# Reading a nanobody interface with a WYL domain protein

The starting design is a 121-residue nanobody that lies against a largely beta-strand surface of a WYL domain-containing protein from Thermoactinomycetaceae. The structures and binding effects described here are all computed, not measured.

Target sequence: MVDIVLQQAVRKNEPVEIIYMDNRAGAITQRQIRIYRMTAETVKAYCYERQAVRTFRRDHILAAQRGERRRGSRQ

Starting nanobody: QVQLQESGGGLVQPGGSLRLSCAASGRTKGIYNRSWFRQAPGKEREFVAVAAKIRKKTFYADSVQGRFTVSRDDAKNTVYLQMNSLKPEDTAVYYCAIYLEYGGEPEFAYWGQGTQVTVSS

Modelled complex:
């Protein structure tokens, strides 16, 4: 379940990997994100692919899985 | 320019299985995500599954999780959808879609013509 995975990632401060619909044309992207804040409608997160903070619409998140841990001592 | 050819649809009884294929041809360099969507009569097109390139992960809509398996063969430019334990509510036209990622933005989507899957009791 998408919402359960997102909520768990926020609670544990862990990355999550999402399938996100960027527009209505059915374009989908794979993003790894670290969530700062969630509302009923949005997710504010750092997007590793964009190397920037971005706001995602929750209803455009089609799927989610726990993300890969960042490399620790080598970063 | 990319052309997509879907195959494998048909009529099946509830509980049955089907395997869909979607071969891509043309300018296929840079294909990123390979996905399946479906559209039932009178409904909006909905996401089914994606075989993502990054970390070779697969993602599924909740309604098909555990019953459908998506896979890809990049050497053959083909994505597959194995559909098991089929239900009447899986009846739809199934569309293959592929996506090109260009620096993360914007992405282009290419769609197949669709293949009919009918699950009839």
């Amino acid at each position: 379940m998408v919402d359960i995975v997102l909520q768990q990632a926020v609670r544990k401060n862990e990355p999550v990997e999402i399938i996100y619909m960027d527009n209505r044309a059915g374009a989908i992207t794979q993003r790894q994100i670290r969530i700062y804040r969630m509302t009923a409608e949005t997710v504010k997160a750092y997007c590793y692919e964009r190397q920037a903070v971005r706001t995602f619409r929750r209803d455009h998140i089609l799927a989610a899985q726990r993300g890969e841990r960042r490399r620790g001592s080598r970063q | 320019q990319v052309q997509l050819q879907e195959s494998g649809g048909g009529l099946v009884q509830p509980g049955g299985s089907l395997r869909l294929s979607c071969a891509a041809s043309g300018r296929t360099k840079g294909i990123y995500n390979r996905s399946w969507f479906r559209q039932a009569p009178g409904k909006e097109r909905e996401f089914v599954a994606v075989a993502a390139k990054i970390r070779k992960k697969t993602f599924y809509a909740d309604s098909v999780q555990g019953r459908f398996t998506v896979s890809r063969d990049d050497a053959k430019n083909t994505v597959y959808l194995q559909m098991n334990s089929l239900k009447p509510e899986d009846t739809a036209v199934y569309y293959c879609a592929i996506y090109l990622e260009y620096g993360g933005e914007p992405e282009f989507a290419y769609w197949g013509q669709g293949t009919q899957v009918t699950v009839s009791s």

Numbering is sequential along each chain, with no antibody scheme. The nanobody's CDR2 covers target Ile19, Ile28 and Gln30 and forms salt bridges with target Glu17 and Glu68. CDR3 reaches target Gly26 to Ile28 and nearby arginines.

Each mutant is made from, and compared with, the best design so far, called the template. Residues belong to the nanobody unless marked as the target's.

## 1. Positions 52 and 99

Ala52 in CDR2 touches target Gln30, while Tyr99 in CDR3 covers target Gly26 to Ile28 and hydrogen-bonds to that glycine's backbone. What happens with serine in place of Ala52 and histidine in place of Tyr99?

The pair is predicted to be tolerated, without a gain, so the template stays. Ser52 hydrogen-bonds to target Gln30, and His99 to the target's Ile28 backbone. Glu105 loses salt bridges to target Arg31 and Arg54, perhaps offsetting any benefit.

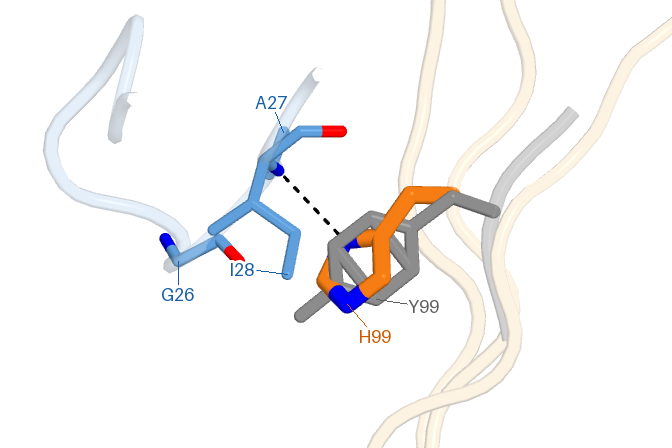
Histidine in place of Tyr99 beside target Gly26, Ala27 and Ile28, with the old side chain gray, the new one orange and target residues blue. Only one of the repeated predictions is pictured each time, with dashes for its possible hydrogen bonds; the text goes by what most predictions agree on, which may be fewer bonds.

## 2. Positions 54 and 57

In CDR2, Ile54 meets target Gln30 through packing and a backbone hydrogen bond, and Lys57 pairs with target Glu17 and Glu68. How does a mutant fare with serine in place of Ile54 and arginine in place of Lys57?

It is predicted to bind worse and is dropped. Arg57 keeps the salt bridges, but Ser54 has no lasting contact, and Arg55 and Glu105 lose ionic partners. Lost packing at 54 may contribute, though neither change is isolated.

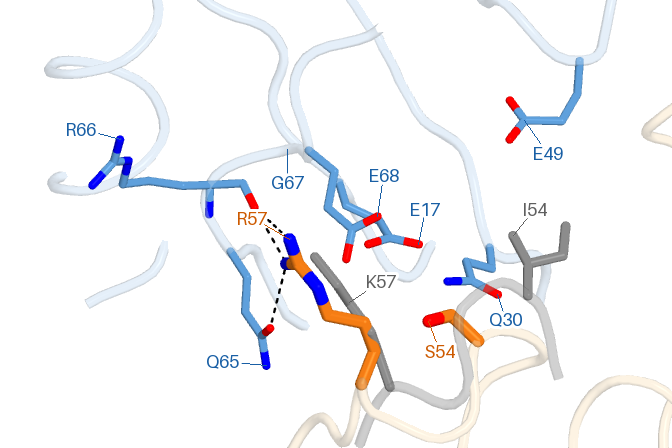
Serine at 54 and arginine at 57 near target Glu17, Gln30 and Glu68.

## 3. Positions 57 and 59

Beside the salt-bridging Lys57, Phe59 rests on target Glu17, Ile19, Ala63 and Gln65. What follows from arginine in place of Lys57 and tryptophan in place of Phe59?

Together they are expected to reduce affinity sharply. No reliable binding arrangement emerges, so contacts cannot explain the loss. Enlarging neighboring side chains may crowd this patch.

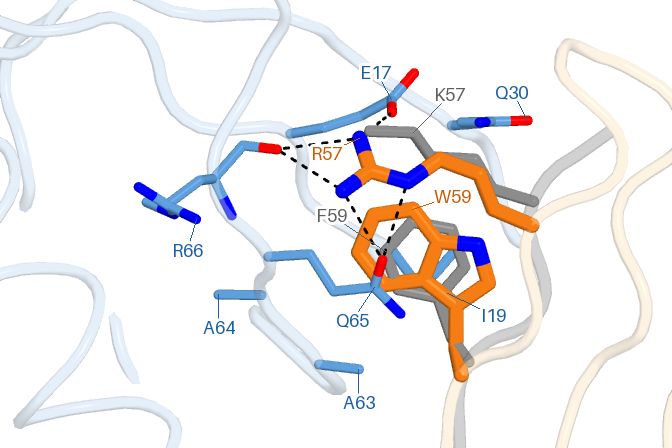
Arginine at 57 and tryptophan at 59 near target Glu17, Ile19 and Gln65.

## 4. Positions 34, 99 and 107

Tyr99 covers target Gly26 to Ile28, whereas Arg34 in CDR1 and Glu107 in CDR3 have no steady target partner. What about methionine in place of Arg34, histidine in place of Tyr99 and isoleucine in place of Glu107?

This mutant is predicted to bind better and becomes the template. His99 rests on target Ala27 and Ile28, bonding to the latter's backbone. Ile107 just grazes target Ala25, and Met34 stays clear. Removing charges near a nonpolar patch might help, but no single change can take the credit.

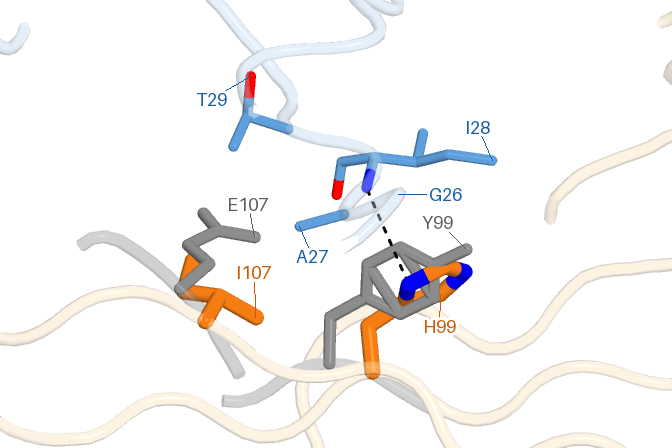
Histidine at 99 and isoleucine at 107 near target Gly26 to Thr29.

## 5. Positions 52, 59 and 106

Ala52 touches target Gln30, Phe59 covers the patch around target Ile19, and Pro106 in CDR3 has no consistent contact. What is the effect of leucine in place of Ala52, isoleucine in place of Phe59 and arginine in place of Pro106?

The combination is predicted to be severely damaging, and its placement on the target is uncertain. Added bulk at 52, the missing ring at 59 or a looser CDR3 could each be responsible.

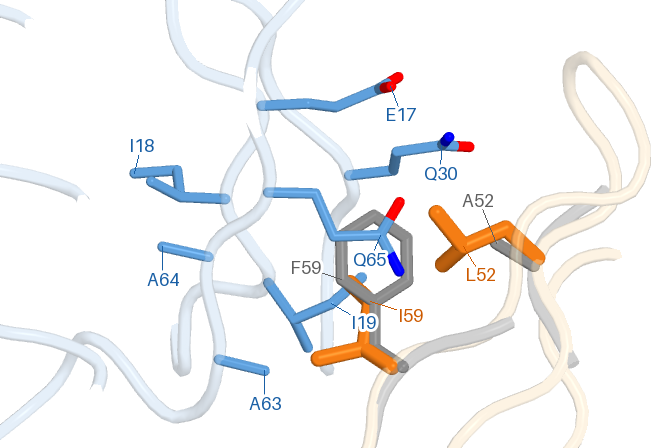
Leucine at 52 and isoleucine at 59, overlaid on the template's pose near target Ile19, Gln30 and Gln65.

## 6. Position 59

Phe59 lies against target Glu17, Ile19, Ala63 and Gln65. What does tyrosine in place of Phe59 do?

The added hydroxyl is predicted to weaken binding, so phenylalanine stays. Tyr59 keeps most of the packing and hydrogen-bonds to target Glu17 and Gln30. Those bonds may not repay the cost of stripping water from polar groups in a snug site.

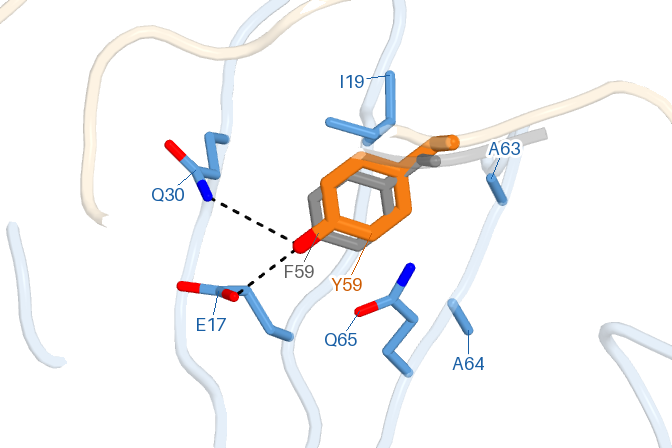
Tyrosine in place of Phe59 near target Glu17, Ile19 and Gln30.

## 7. Position 33

Asn33 in CDR1 hydrogen-bonds to the backbone of target Ile28. How does aspartate in place of Asn33 affect the complex?

It is predicted to destabilize the complex greatly, leaving no dependable pose. Aspartate lacks asparagine's hydrogen-bond donor, and its charge is probably costly to bury beside the target's isoleucine.

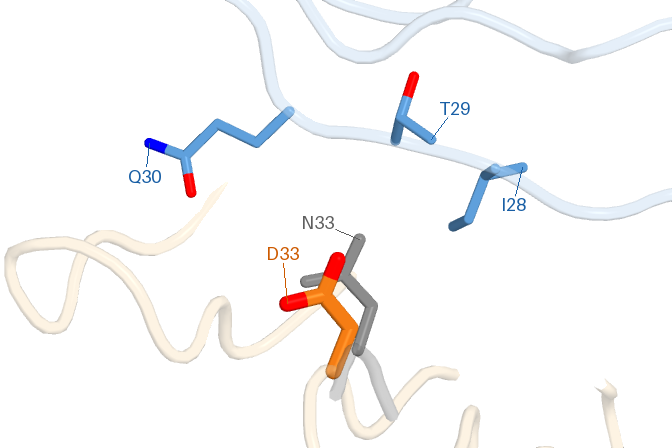
Aspartate in place of Asn33 beside target Ile28, Thr29 and Gln30.

## 8. Position 55

Arg55 in CDR2 forms a salt bridge with target Glu17, hydrogen-bonds to target Gln32 and touches target Glu68. What comes of alanine in place of Arg55?

Affinity is expected to fall, so arginine is retained. Ala55 makes no sustained contact, which suggests that a long, positive side chain suits this acidic edge.

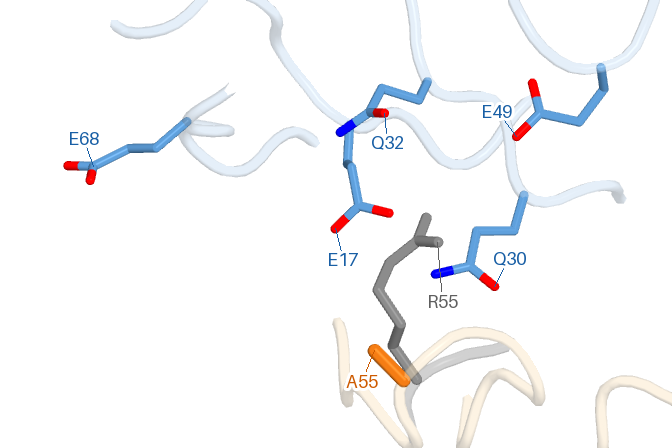
Alanine in place of Arg55 near target Glu17, Gln32 and Glu68.

## 9. Position 50

Val50 in CDR2 sits against target Ile19. What happens with leucine in place of Val50?

The mutant is predicted to bind far worse. Leu50 still meets target Ile19, but Asn33 loses its bond to target Ile28, Ala52 leaves target Gln30, and Ile54 loses its backbone bond there. The longer side chain probably pries the surfaces apart.

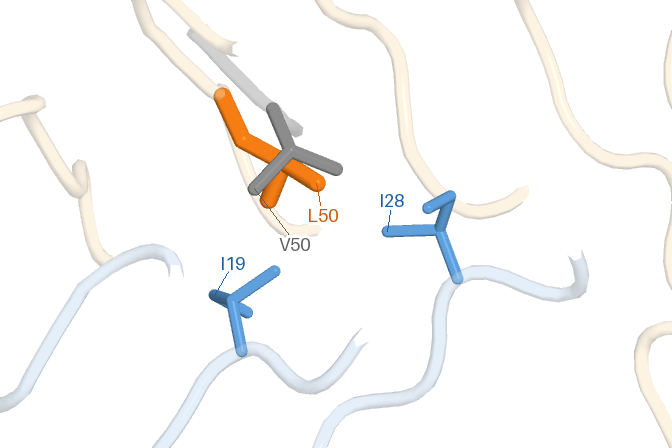
Leucine in place of Val50 beside target Ile19 and Ile28.

## 10. Position 59

The Phe59 ring spans target Glu17, Ile19, Ala63 and Gln65. How does valine in place of Phe59 compare?

Valine is predicted to be highly damaging, and the nanobody cannot be placed with confidence. Although nonpolar, it is probably too short to cover what the ring covers.

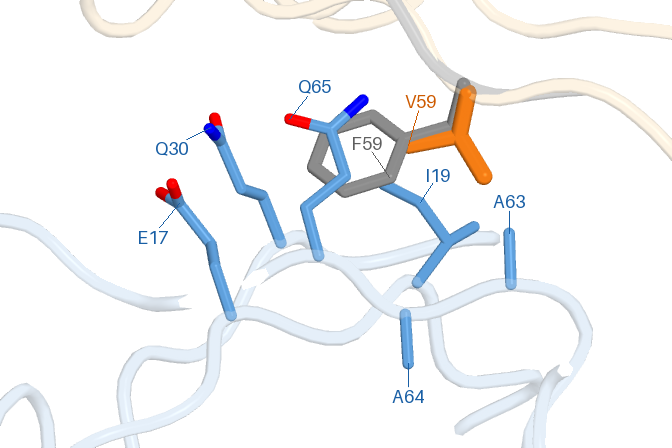
Valine in place of Phe59, overlaid on the template's pose near target Ile19, Ala63 and Gln65.

## 11. Positions 33 and 52

Asn33 bonds to the target's Ile28 backbone, and Ala52 touches target Gln30. What results from leucine in place of Asn33 and serine in place of Ala52?

These changes are expected to enhance affinity, and both enter the template. Leu33 packs against target Ile28, Ser52 hydrogen-bonds to target Gln30, and Phe59 now reaches that glutamine too. Each new side chain plausibly matches its partner's polarity, though their shares are unknown.

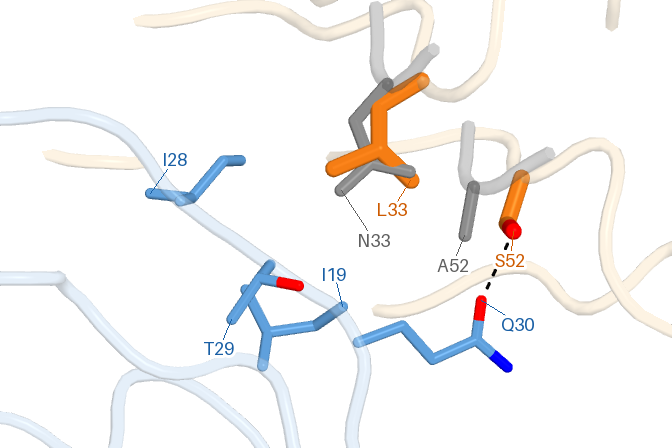
Leucine at 33 and serine at 52 near target Ile28 and Gln30.

## 12. Positions 32 and 99

Tyr32 in CDR1 hydrogen-bonds to target Thr29 and the target's Gln30 backbone, while His99 touches target Ile28. What about leucine in place of Tyr32 and threonine in place of His99?

Predicted binding is about the same, and the template stands. Leu32 disengages, Thr99 bonds to the target's Ile28 backbone, and Phe37, Val50 and Ala109 gain packing. Gains and losses may balance.

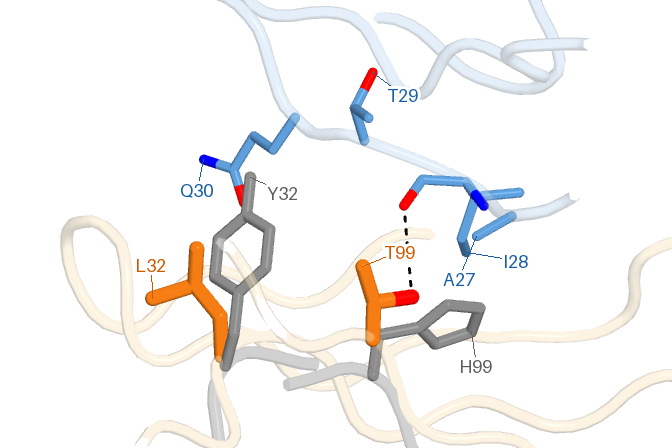
Leucine at 32 and threonine at 99 near target Ala27 to Gln30.

## 13. Positions 52 and 107

Ser52 hydrogen-bonds to target Gln30, and Ile107 now has no steady partner. What follows from tyrosine in place of Ser52 and methionine in place of Ile107?

The pair is predicted to weaken binding drastically, with no trustworthy pose. Crowding at 52 would fit the earlier leucine mutant, but both mutants carry other changes.

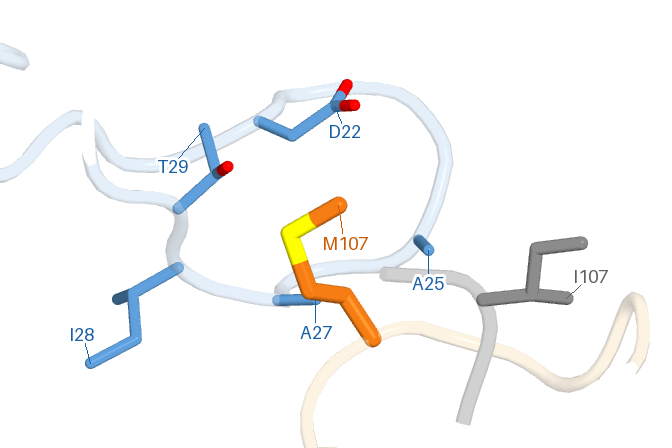
Methionine in place of Ile107, overlaid on the template's pose near target Asp22, Ala25 and Ala27.

## 14. Position 59

Phe59 now touches target Glu17, Ile19, Gln30, Ala63 and Gln65. What does tryptophan in place of Phe59 do on its own?

It is expected to reduce affinity and is not kept. Trp59 extends to target Ile18 and Ala64, while Lys57 loses a hydrogen bond to target Gln65. Wider contact need not mean better fit: the site seems sized for phenylalanine.

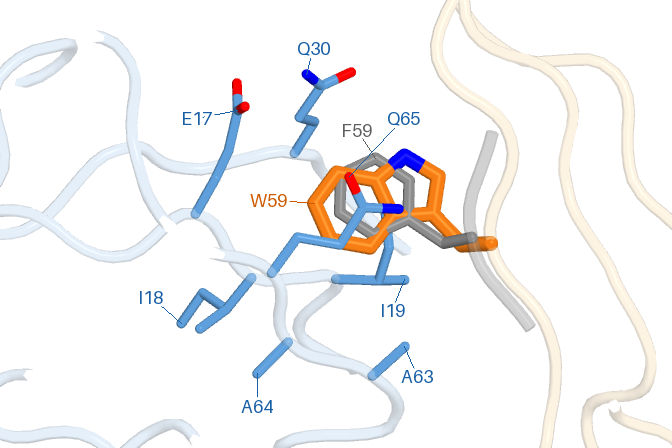
Tryptophan in place of Phe59 near target Ile18, Ile19, Ala64 and Gln65.

## 15. Positions 50 and 57

Val50 touches target Ile19, and Lys57 engages target Glu17, Gln65 and Glu68. How does a mutant fare with tyrosine in place of Val50 and valine in place of Lys57?

The complex is predicted to be strongly destabilized, and its geometry is unresolved. Tyrosine adds bulk where even leucine seems too large, and valine cannot form salt bridges. Either could matter.

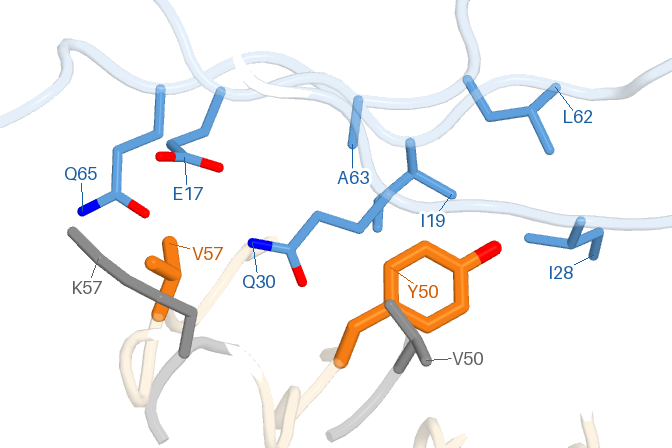
Tyrosine at 50 and valine at 57 near target Glu17, Ile19 and Gln65.

## 16. Position 32

Tyr32 hydrogen-bonds to target Thr29 and the target's Gln30 backbone. What is the effect of lysine in place of Tyr32?

Lysine is predicted to be advantageous and joins the template, despite making no steady contact. Phe37 gains target Met21, Val50 gains target Ile28, and His99 bonds to that isoleucine's backbone, while Lys57 loses bonds to target Glu17 and Gln65. The nanobody may settle differently, but similar shifts with Leu32 and Thr99 brought no predicted gain, so contacts do not fully explain this.

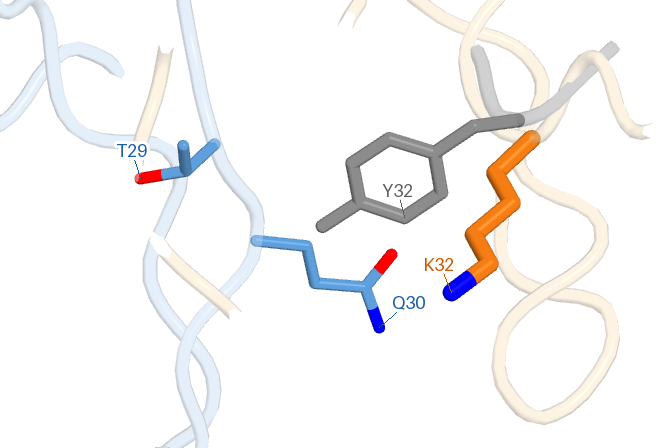
Lysine in place of Tyr32 near target Thr29 and Gln30.

## 17. Positions 52 and 99

Ser52 bonds to target Gln30, and His99 lies on target Ala27 and Ile28, bonding to the latter's backbone. What happens with alanine in place of Ser52 and tryptophan in place of His99?

A large drop in affinity is predicted. Ala52 only brushes target Gln30, and Trp99 covers target Gly26 to Ile28 without the backbone bond. Val50, Phe59 and Pro106 also lose packing. Since earlier templates carry Ala52, tryptophan's bulk is the likelier cause, though it is not tested alone.

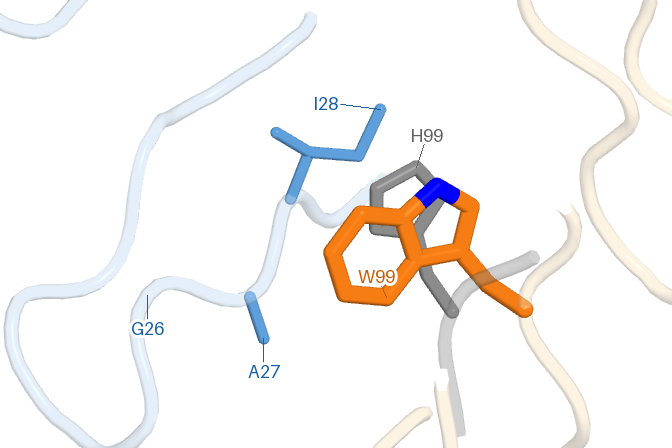
Tryptophan in place of His99 beside target Gly26, Ala27 and Ile28.

## 18. Position 33

Leu33 rests on target Ile28 and Thr29. How does valine in place of Leu33 compare?

It is predicted to be tolerated, with no advantage, so leucine stays. Val33 still touches target Ile28, suggesting that nonpolar contact there matters more than exact length.

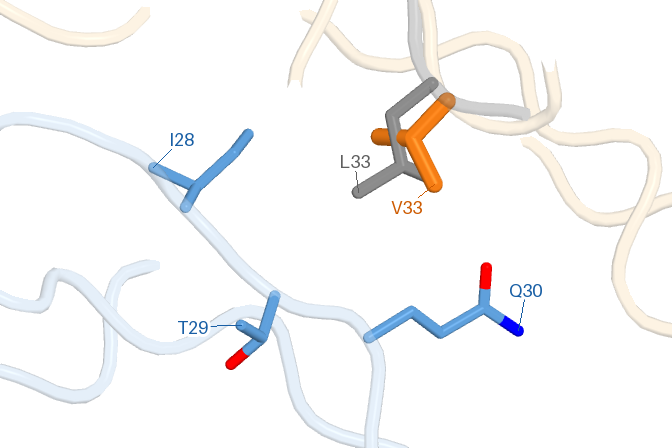
Valine in place of Leu33 beside target Ile28, Thr29 and Gln30.

## What this target wants from a binder

The best design is mutant 16, which carries Lys32, Leu33, Met34, Ser52, His99 and Ile107. It is predicted to bind far better than the start, with a confidently modelled interface.

Final nanobody: QVQLQESGGGLVQPGGSLRLSCAASGRTKGIKLMSWFRQAPGKEREFVAVASKIRKKTFYADSVQGRFTVSRDDAKNTVYLQMNSLKPEDTAVYYCAIHLEYGGEPIFAYWGQGTQVTVSS

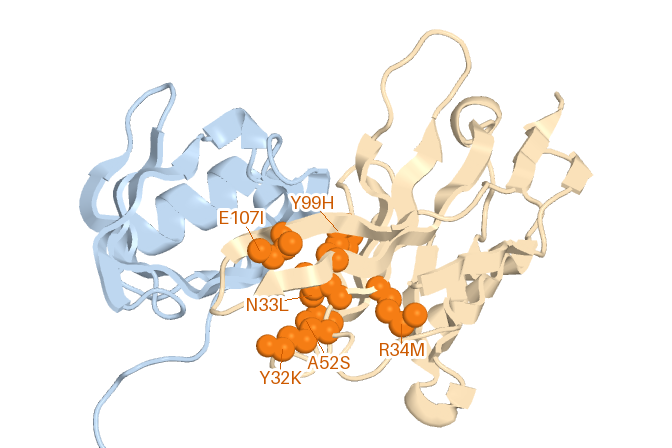
The whole final complex, with the target pale blue, the nanobody pale orange and side chains that differ from the start as orange spheres.

The predictions favor closely fitted nonpolar side chains over target Ile19 and Ile28: valine at 50, phenylalanine at 59, and leucine or valine at 33. Beside target Gln30, they favor a small residue at 52, such as serine, and keeping Ile54. Histidine at 99 suits the target's Ile28 backbone, and Arg55 complements target Glu17 and Glu49. Lysine is preferred to tyrosine at 32, for reasons that remain unclear.

The predictions argue against aspartate at 33, extra bulk at 50, alanine at 55, and making Phe59 smaller, larger or more polar. Large residues at 52 and tryptophan at 99 also look unfavorable, although that evidence comes only from combined changes.